# Nanobody variants against a Listeria booriae CPCC domain protein

The target is the cysteine-rich CPCC domain-containing protein from Listeria booriae.

Target sequence: MNHEEEVLLECFCCHYLTIKERGNYEICAVCGWEDDGSNNKEIYSNANHMTLLEGQANFQKKHHSIKTIDLEISLKIREKYFLAE

Starting nanobody, numbered sequentially along the chain: QVQLQESGGGLVQAGGSLRLSCTTSGFTLPITRISWFRQAPGEEREFVGAIEVRSGSTYYADSVKGRFTISRDNAKNTFYLQMNSLKTEDTAVYYCAAFIARPLGNLGYRVTIYWGQGTQVTVSS

Structure prediction before any mutation:
């Protein structure tokens, strides 16, 4: 059986499985959050110029305002990544 | 022991219809998503559509929206790709893929993609 396998971590901002190494300042392919390793919603993230809570709210607002945020996420990105549950 | 088997490919005239099947067996973990992909000679593999197994939600590439429909036969562990209004541009080998996202703790997941062998669809003008 032909198969592919990868370990992915949840982006703390959008909750998609997009991060390969925690705290390595990777940019989430889905929402653009730069992963500084913090999951504290109220701490200001210098890398993102806002708190994590603000980032989450911005992502959810964009999701709500266009209902199908999937239109802004390329199909190539979506085929590789899951929303964590 | 894990197997995905596509079937139902063949030759069809433009404007025609064809239904592909993807039969799953041997999976010990729940499948999260079944996706269909296609690949024409000399091109990269292209996403066609997917079904999120638990919710039943489906979504499709723009090039096939309104023409292709993914469904499931709950009794048979089989997923279908119904292809209508076929165009010569739809000629490709079609693959089904099973995605499993296994939680590992610490907000990490093992994401595994299993691929079928593919079935040829040829649309003649």
């Amino acid at each position: 059986m032909n198969h592919e396998e990868e370990v992915l971590l949840e982006c703390f901002c959008c909750h998609y499985l997009t991060i390969k190494e925690r705290g390595n300042y990777e940019i989430c392919a889905v929402c653009g959050w730069e992963d500084d390793g913090s999951n504290n919603k109220e701490i200001y993230s210098n890398a993102n110029h806002m708190t994590l809570l603000e980032g989450q709210a911005n992502f959810q607002k964009k999701h709500h305002s266009i209902k199908t945020i999937d239109l802004e996420i390329s199909l190539k990105i979506r085929e590789k990544y899951f929303l964590a549950e | 022991q894990v197997q995905l088997q596509e079937s139902g490919g063949g030759l069809v005239q433009a404007g025609g219809s064809l239904r592909l099947s993807c039969t799953t067996s041997g999976f010990t973990l729940p499948i999260t998503r079944i996706s269909w992909f296609r690949q024409a000679p000399g091109e990269e593999r292209e996403f066609v559509g997917a079904i999120e197994v638990r919710s039943g939600s489906t979504y499709y590439a723009d090039s096939v929206k309104g023409r292709f429909t993914i469904s499931r036969d709950n009794a048979k562990n089989t997923f279908y790709l119904q292809m209508n209004s076929l165009k010569t541009e739809d000629t490709a080998v079609y693959y089904c893929a099973a995605f499993i996202a296994r939680p590992l703790g610490n907000l990490g997941y093992r994401v595994t993609i299993y691929w079928g062998q593919g079935t040829q669809v040829t649309v003649s003008s």

Every structure and every effect on binding described here comes from computation, not from experiment.

1. The starting nanobody, our first reference, receives p.Arg33Gln/p.Phe99Val/p.Arg110Glu. Its Arg33 hydrogen-bonds to the backbone of target Tyr81, Arg33 and Phe99 both touch target Phe82, and Arg110 forms a salt bridge with target Glu5. The variant is predicted to be a far weaker binder than the reference, and no reliable pose emerges. Placing glutamate beside Glu5 plausibly turns attraction into repulsion, but the three mutations cannot be judged separately here.

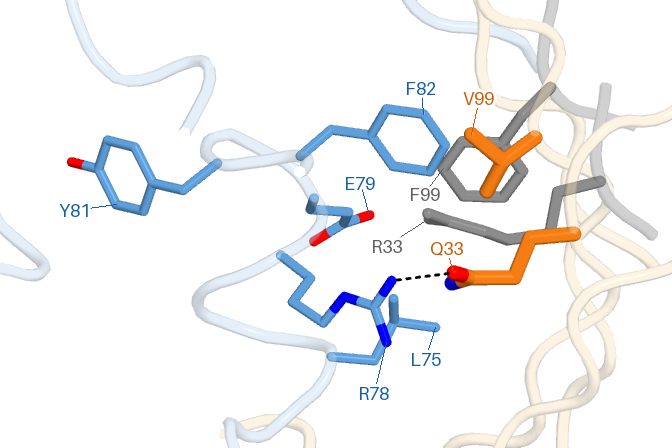
Binder mutations p.Arg33Gln/p.Phe99Val near target Glu79, Tyr81 and Phe82, with old side chains gray, new ones orange and target residues blue. In every panel, a dashed line is a polar contact in that particular model; a bond that most other predictions lack is treated as absent in the text.

2. This step takes p.Arg33Gln alone, replacing the CDR1 arginine that meets target Tyr81 and Phe82. The predicted bottom line is that binding is about unchanged. The pose shifts: Gln33 now touches target Leu71, and the binder trades contacts with Phe82 and Arg78 for others with Met1, Thr68 and Glu72. These may offset the losses, and this mutation alone seems insufficient to explain step 1.

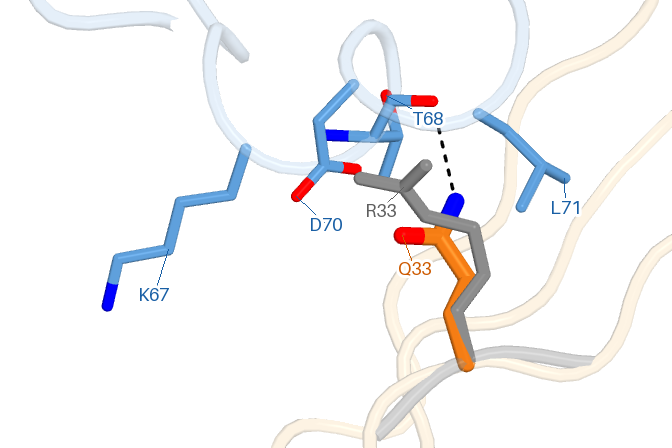
Binder mutation p.Arg33Gln near target Thr68, Asp70 and Leu71, with the old binder laid onto the new pose.

3. In CDR3, p.Leu107Gly removes a leucine that rests against target Glu10 and Phe12 and shares a backbone hydrogen bond with Glu10. Relative to the reference, it seems to leave modelled complex formation unaffected. Gly107 only grazes target Leu9, and binder Phe47 loses target Leu75. The leucine's contacts therefore appear dispensable in this design.

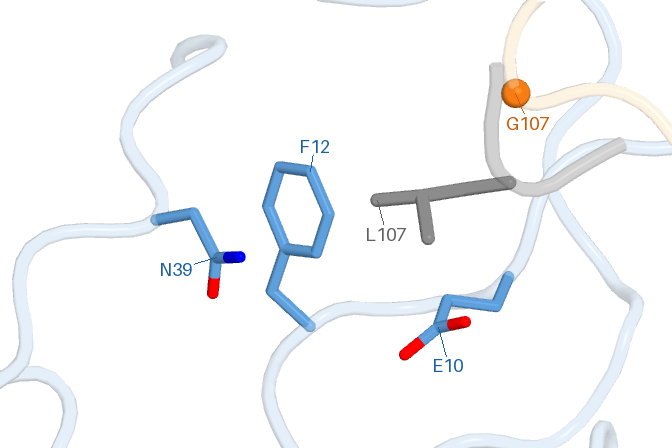
Binder mutation p.Leu107Gly with target Glu10, Phe12 and Asn39.

4. Next comes p.Tyr59Asp/p.Thr112Lys/p.Tyr114Gln. Binder Tyr59, in CDR2, lies against target Arg78, while Thr112 touches target His3 and Tyr114 covers target Met1 and His3. The combination weakens predicted binding. Its pose is too uncertain to read, though losing two aromatic surfaces at once is a plausible cost.

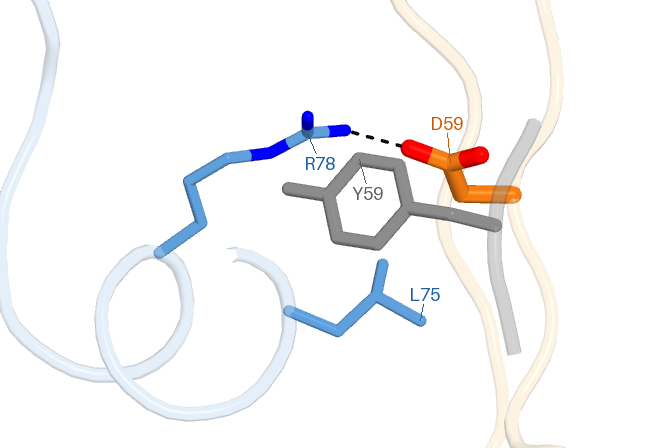
Binder mutation p.Tyr59Asp with target Leu75 and Arg78.

5. Three CDR3 neighbours change in p.Arg110Asn/p.Val111His/p.Thr112Lys. Arg110 pairs with target Glu5, Val111 bonds to the backbone of target Glu6 and touches Leu8 and Phe82, and Thr112 meets target His3. The prediction marks this as probably a much worse binder, with no dependable pose. In the reference, this stretch runs along a target strand, backbone to backbone. Losing a salt bridge while putting polar histidine against hydrophobic residues could unsettle that pairing.

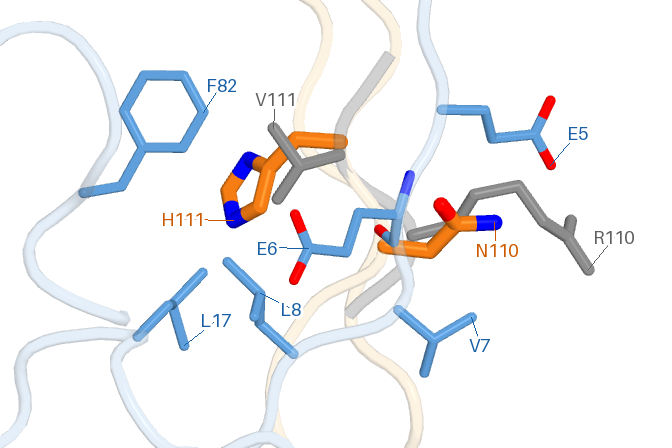
Binder mutations p.Arg110Asn/p.Val111His, laid onto the reference pose, near target Glu5, Glu6, Leu8 and Phe82.

6. The single mutation p.Tyr59Lys replaces the ring lying against target Arg78. After it, the binder is expected to bind more loosely, and it cannot be placed with confidence. Lysine lacks the flat face of tyrosine and brings a positive charge toward an arginine, so either property could matter.

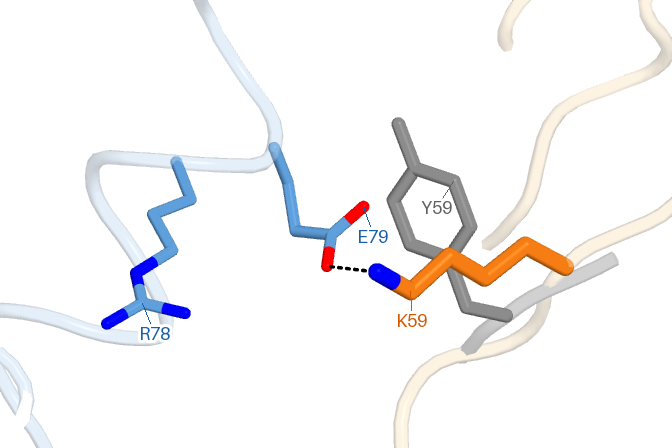
Binder mutation p.Tyr59Lys with target Arg78 and Glu79.

7. With p.Val111Trp, the largest side chain replaces the valine that touches target Leu8 and Phe82 and pairs with the Glu6 backbone. This variant is a weaker binder than the reference in the prediction. Its contacts cannot be assigned, but tryptophan is also hydrophobic, so size or shape is the likely problem. Valine's branched side chain also suits an extended strand.

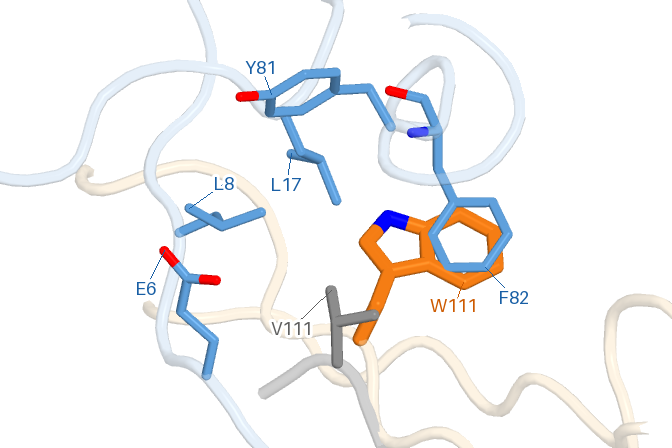
Binder mutation p.Val111Trp, laid onto the reference pose, near target Glu6, Leu8, Leu17 and Phe82.

8. In p.Gly108Ala/p.Tyr109Phe/p.Tyr114Arg, the outgoing glycine only brushes target Leu8 and Leu9. Binder Tyr109 pairs with the Leu8 backbone and touches target Leu17 and Ala84, and Tyr114 covers target Met1 and His3. The set gives poorer predicted binding and no trustworthy pose. Reduced backbone freedom at 108, the missing hydroxyl at 109 or the lost ring at 114 could each contribute.

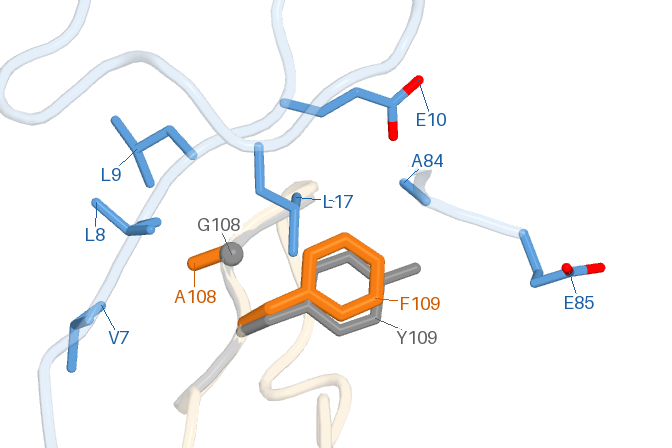
Binder mutations p.Gly108Ala/p.Tyr109Phe with target Leu8, Leu9, Leu17, Ala84 and Glu85.

9. Mutation p.Tyr59Asn puts a small, neutral amide in place of the ring on target Arg78. Relative to the reference, it seems to disfavor modelled complex formation, and the pose is unresolved. Asparagine carries no charge, so lost tyrosine packing explains this step and step 6 together better than repulsion does.

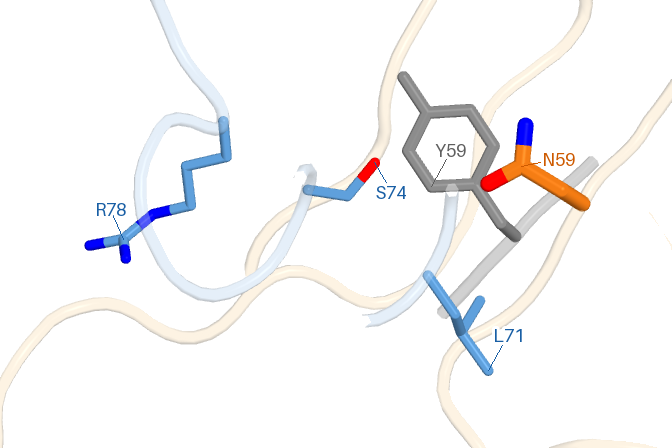
Binder mutation p.Tyr59Asn with target Leu71, Ser74 and Arg78.

10. The set p.Tyr59Gln/p.Phe99Ile/p.Val111Met alters the binder's contacts with target Arg78 (from 59), Phe82 (from 99 and 111) and Leu8 (from 111). It weakens computed binding, leaving no clear placement. The result fits the earlier sensitivity of positions 59 and 111, but says little about isoleucine at 99.

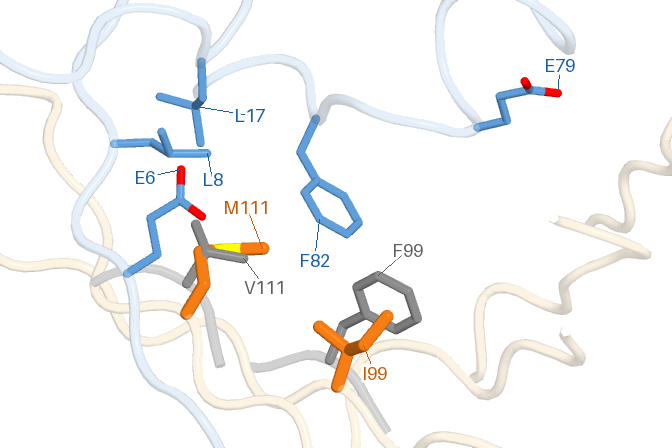
Binder mutations p.Phe99Ile/p.Val111Met with target Glu6, Leu8, Leu17 and Phe82.

11. Mutation p.Ile113Leu swaps isomers at a position that meets target Glu4 through a backbone hydrogen bond. The prediction reads as probably a neutral change. Leu113 keeps the bond and adds packing against Glu4, while binder Leu107 stops packing against target Glu10. A bond between backbones can plausibly survive such a modest side-chain change.

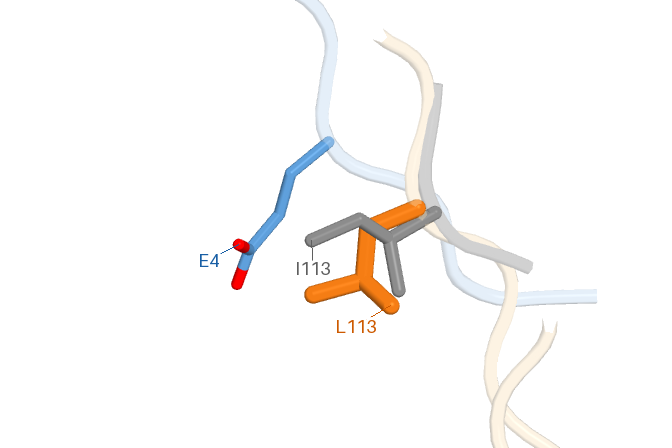
Binder mutation p.Ile113Leu beside target Glu4.

12. Mutation p.Ile113Val shortens the same isoleucine opposite target Glu4. Afterwards, the binder is expected to bind much as before. Val113 retains the backbone bond, which suggests that the main chain does the work here. No mutation has been carried forward so far, and the starting nanobody remains the reference.

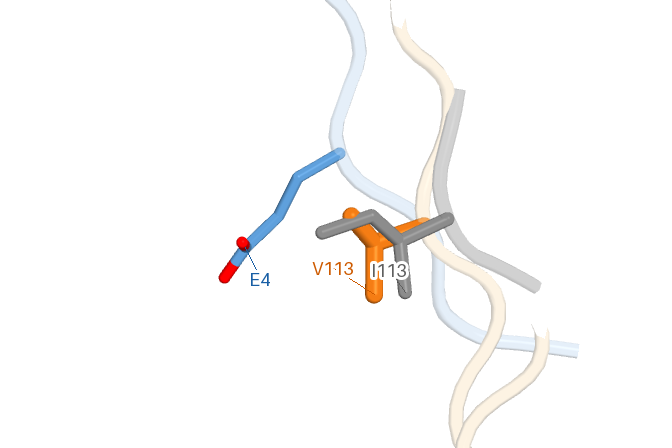
Binder mutation p.Ile113Val beside target Glu4.

13. In p.Ser55Thr/p.Ala101Leu/p.Pro103Ser, only binder Ala101 has a steady partner beforehand, target Phe82. The variant is a stronger predicted binder and becomes the reference, carrying all three mutations. Leu101 reaches both Leu17 and Phe82 on the target, while Thr55 and Ser103 make no lasting contact. Elsewhere, binder Thr112 gains target Glu5, Phe47 loses target Leu75, and Leu107 loses its hold on target Glu10. Fuller coverage of the hydrophobic patch by leucine is an attractive explanation, although no variant isolates it.

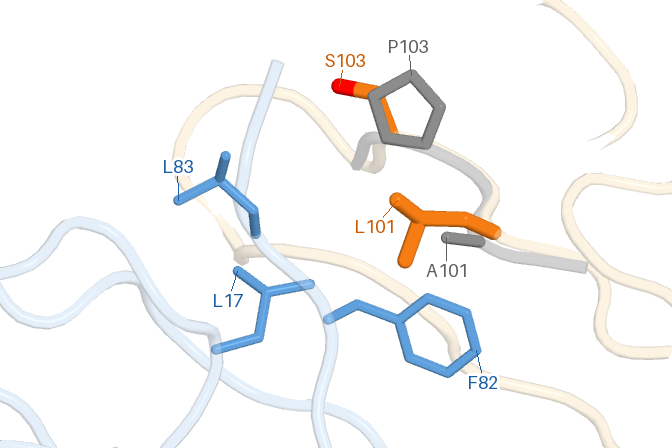
Binder mutations p.Ala101Leu/p.Pro103Ser with target Leu17, Phe82 and Leu83.

14. On this new reference, p.Phe99Val shrinks a side chain that touches target Phe82. It improves predicted binding and is kept. Val99 still touches Phe82, although binder Thr32 no longer does. Binder Arg33 gains a hydrogen bond to the backbone of target Glu79, Phe47 regains target Leu75, and Thr112 picks up target His3. With leucine at 101, a smaller neighbour may let the surfaces settle together. The same mutation appeared in step 1, a reminder that a combination's outcome need not apply to each member.

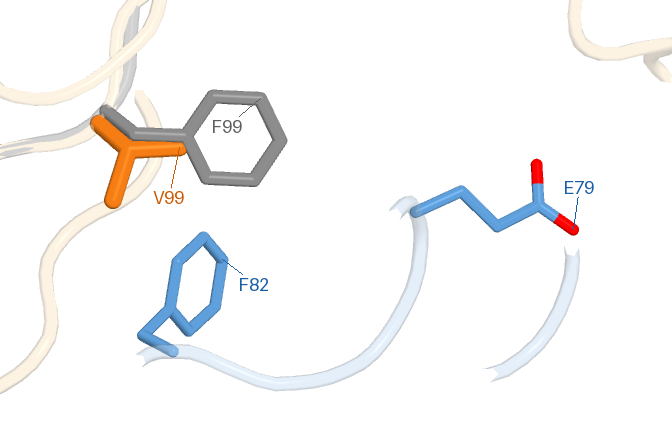
Binder mutation p.Phe99Val with target Glu79 and Phe82.

15. Mutation p.Ser103Pro restores the starting residue where serine has no steady target contact. The computed result is improved binding, and the variant becomes the reference. Pro103 has no steady partner either, but binder Leu107 recovers its backbone bond with target Glu10 and packs against target Phe12. Proline restricts the backbone, so it may act indirectly by holding CDR3 in a suitable shape.

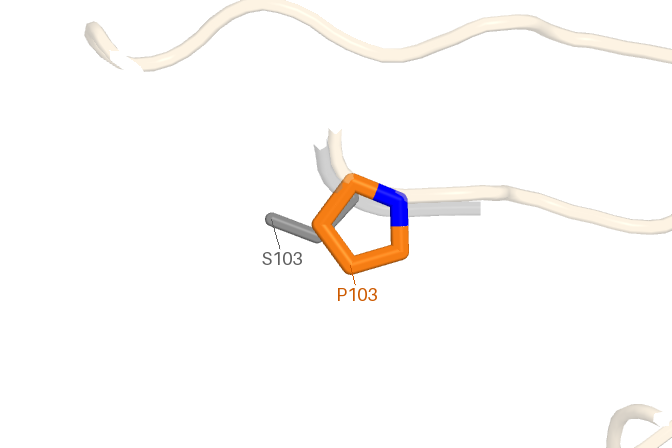
Binder mutation p.Ser103Pro, with no target residue close enough to be drawn.

16. Mutation p.Tyr59Gln replaces a tyrosine that now touches target Leu75 and Arg78 and hydrogen-bonds to the Arg78 backbone. After it, the binder is predicted to bind more loosely, so tyrosine stays. Gln59 only skims target Asp70, Leu71 and Arg78, and binder Arg33 loses its bonds to the backbone of target Glu79 and Tyr81. The ring thus appears to support neighbouring contacts as well as its own.

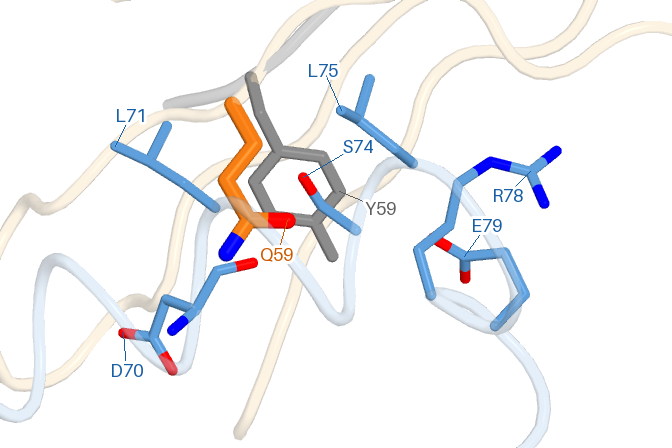
Binder mutation p.Tyr59Gln with target Asp70, Leu71, Leu75, Arg78 and Glu79.

The best design overall comes from step 15 and differs from the start by p.Ser55Thr/p.Phe99Val/p.Ala101Leu. Its predicted binding is far better than the start's, and its interface is modelled with moderate confidence.

Final sequence: QVQLQESGGGLVQAGGSLRLSCTTSGFTLPITRISWFRQAPGEEREFVGAIEVRTGSTYYADSVKGRFTISRDNAKNTFYLQMNSLKTEDTAVYYCAAVILRPLGNLGYRVTIYWGQGTQVTVSS

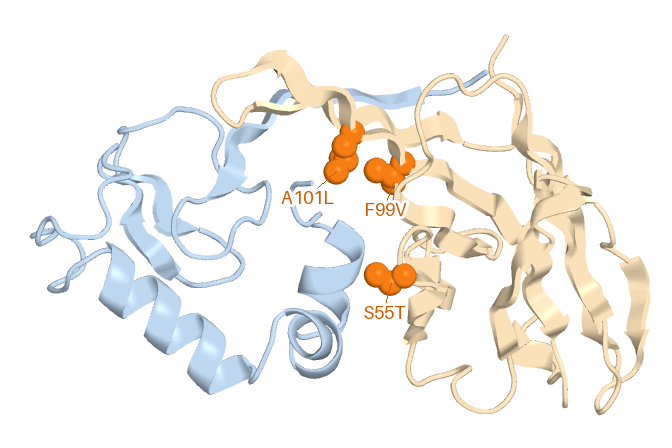
The final complex, with the target pale blue, the binder pale orange and side chains that differ from the start as orange spheres.

The predictions favor a binder whose CDR3 pairs with the target's N-terminal strand: binder residues 107, 109, 111, 113 and framework 115 form backbone bonds with target Glu10, Leu8, Glu6, Glu4 and Asn2, respectively. Compact valine is preferred at 111, whereas 113 accepts isoleucine, leucine or valine. Proline is favored over serine at 103, probably for loop shape.

Around target Leu17 and Phe82, the predictions favor well-fitted aliphatic side chains, with binder Val99 alongside Leu101. Against target Leu75 and Arg78, they favor tyrosine at binder position 59. They argue against lysine or amides at 59 and tryptophan at 111. Binder Gly108, Tyr109, Arg110, Thr112 and Tyr114 are also prudent to keep, although the evidence for them comes only from combined mutations.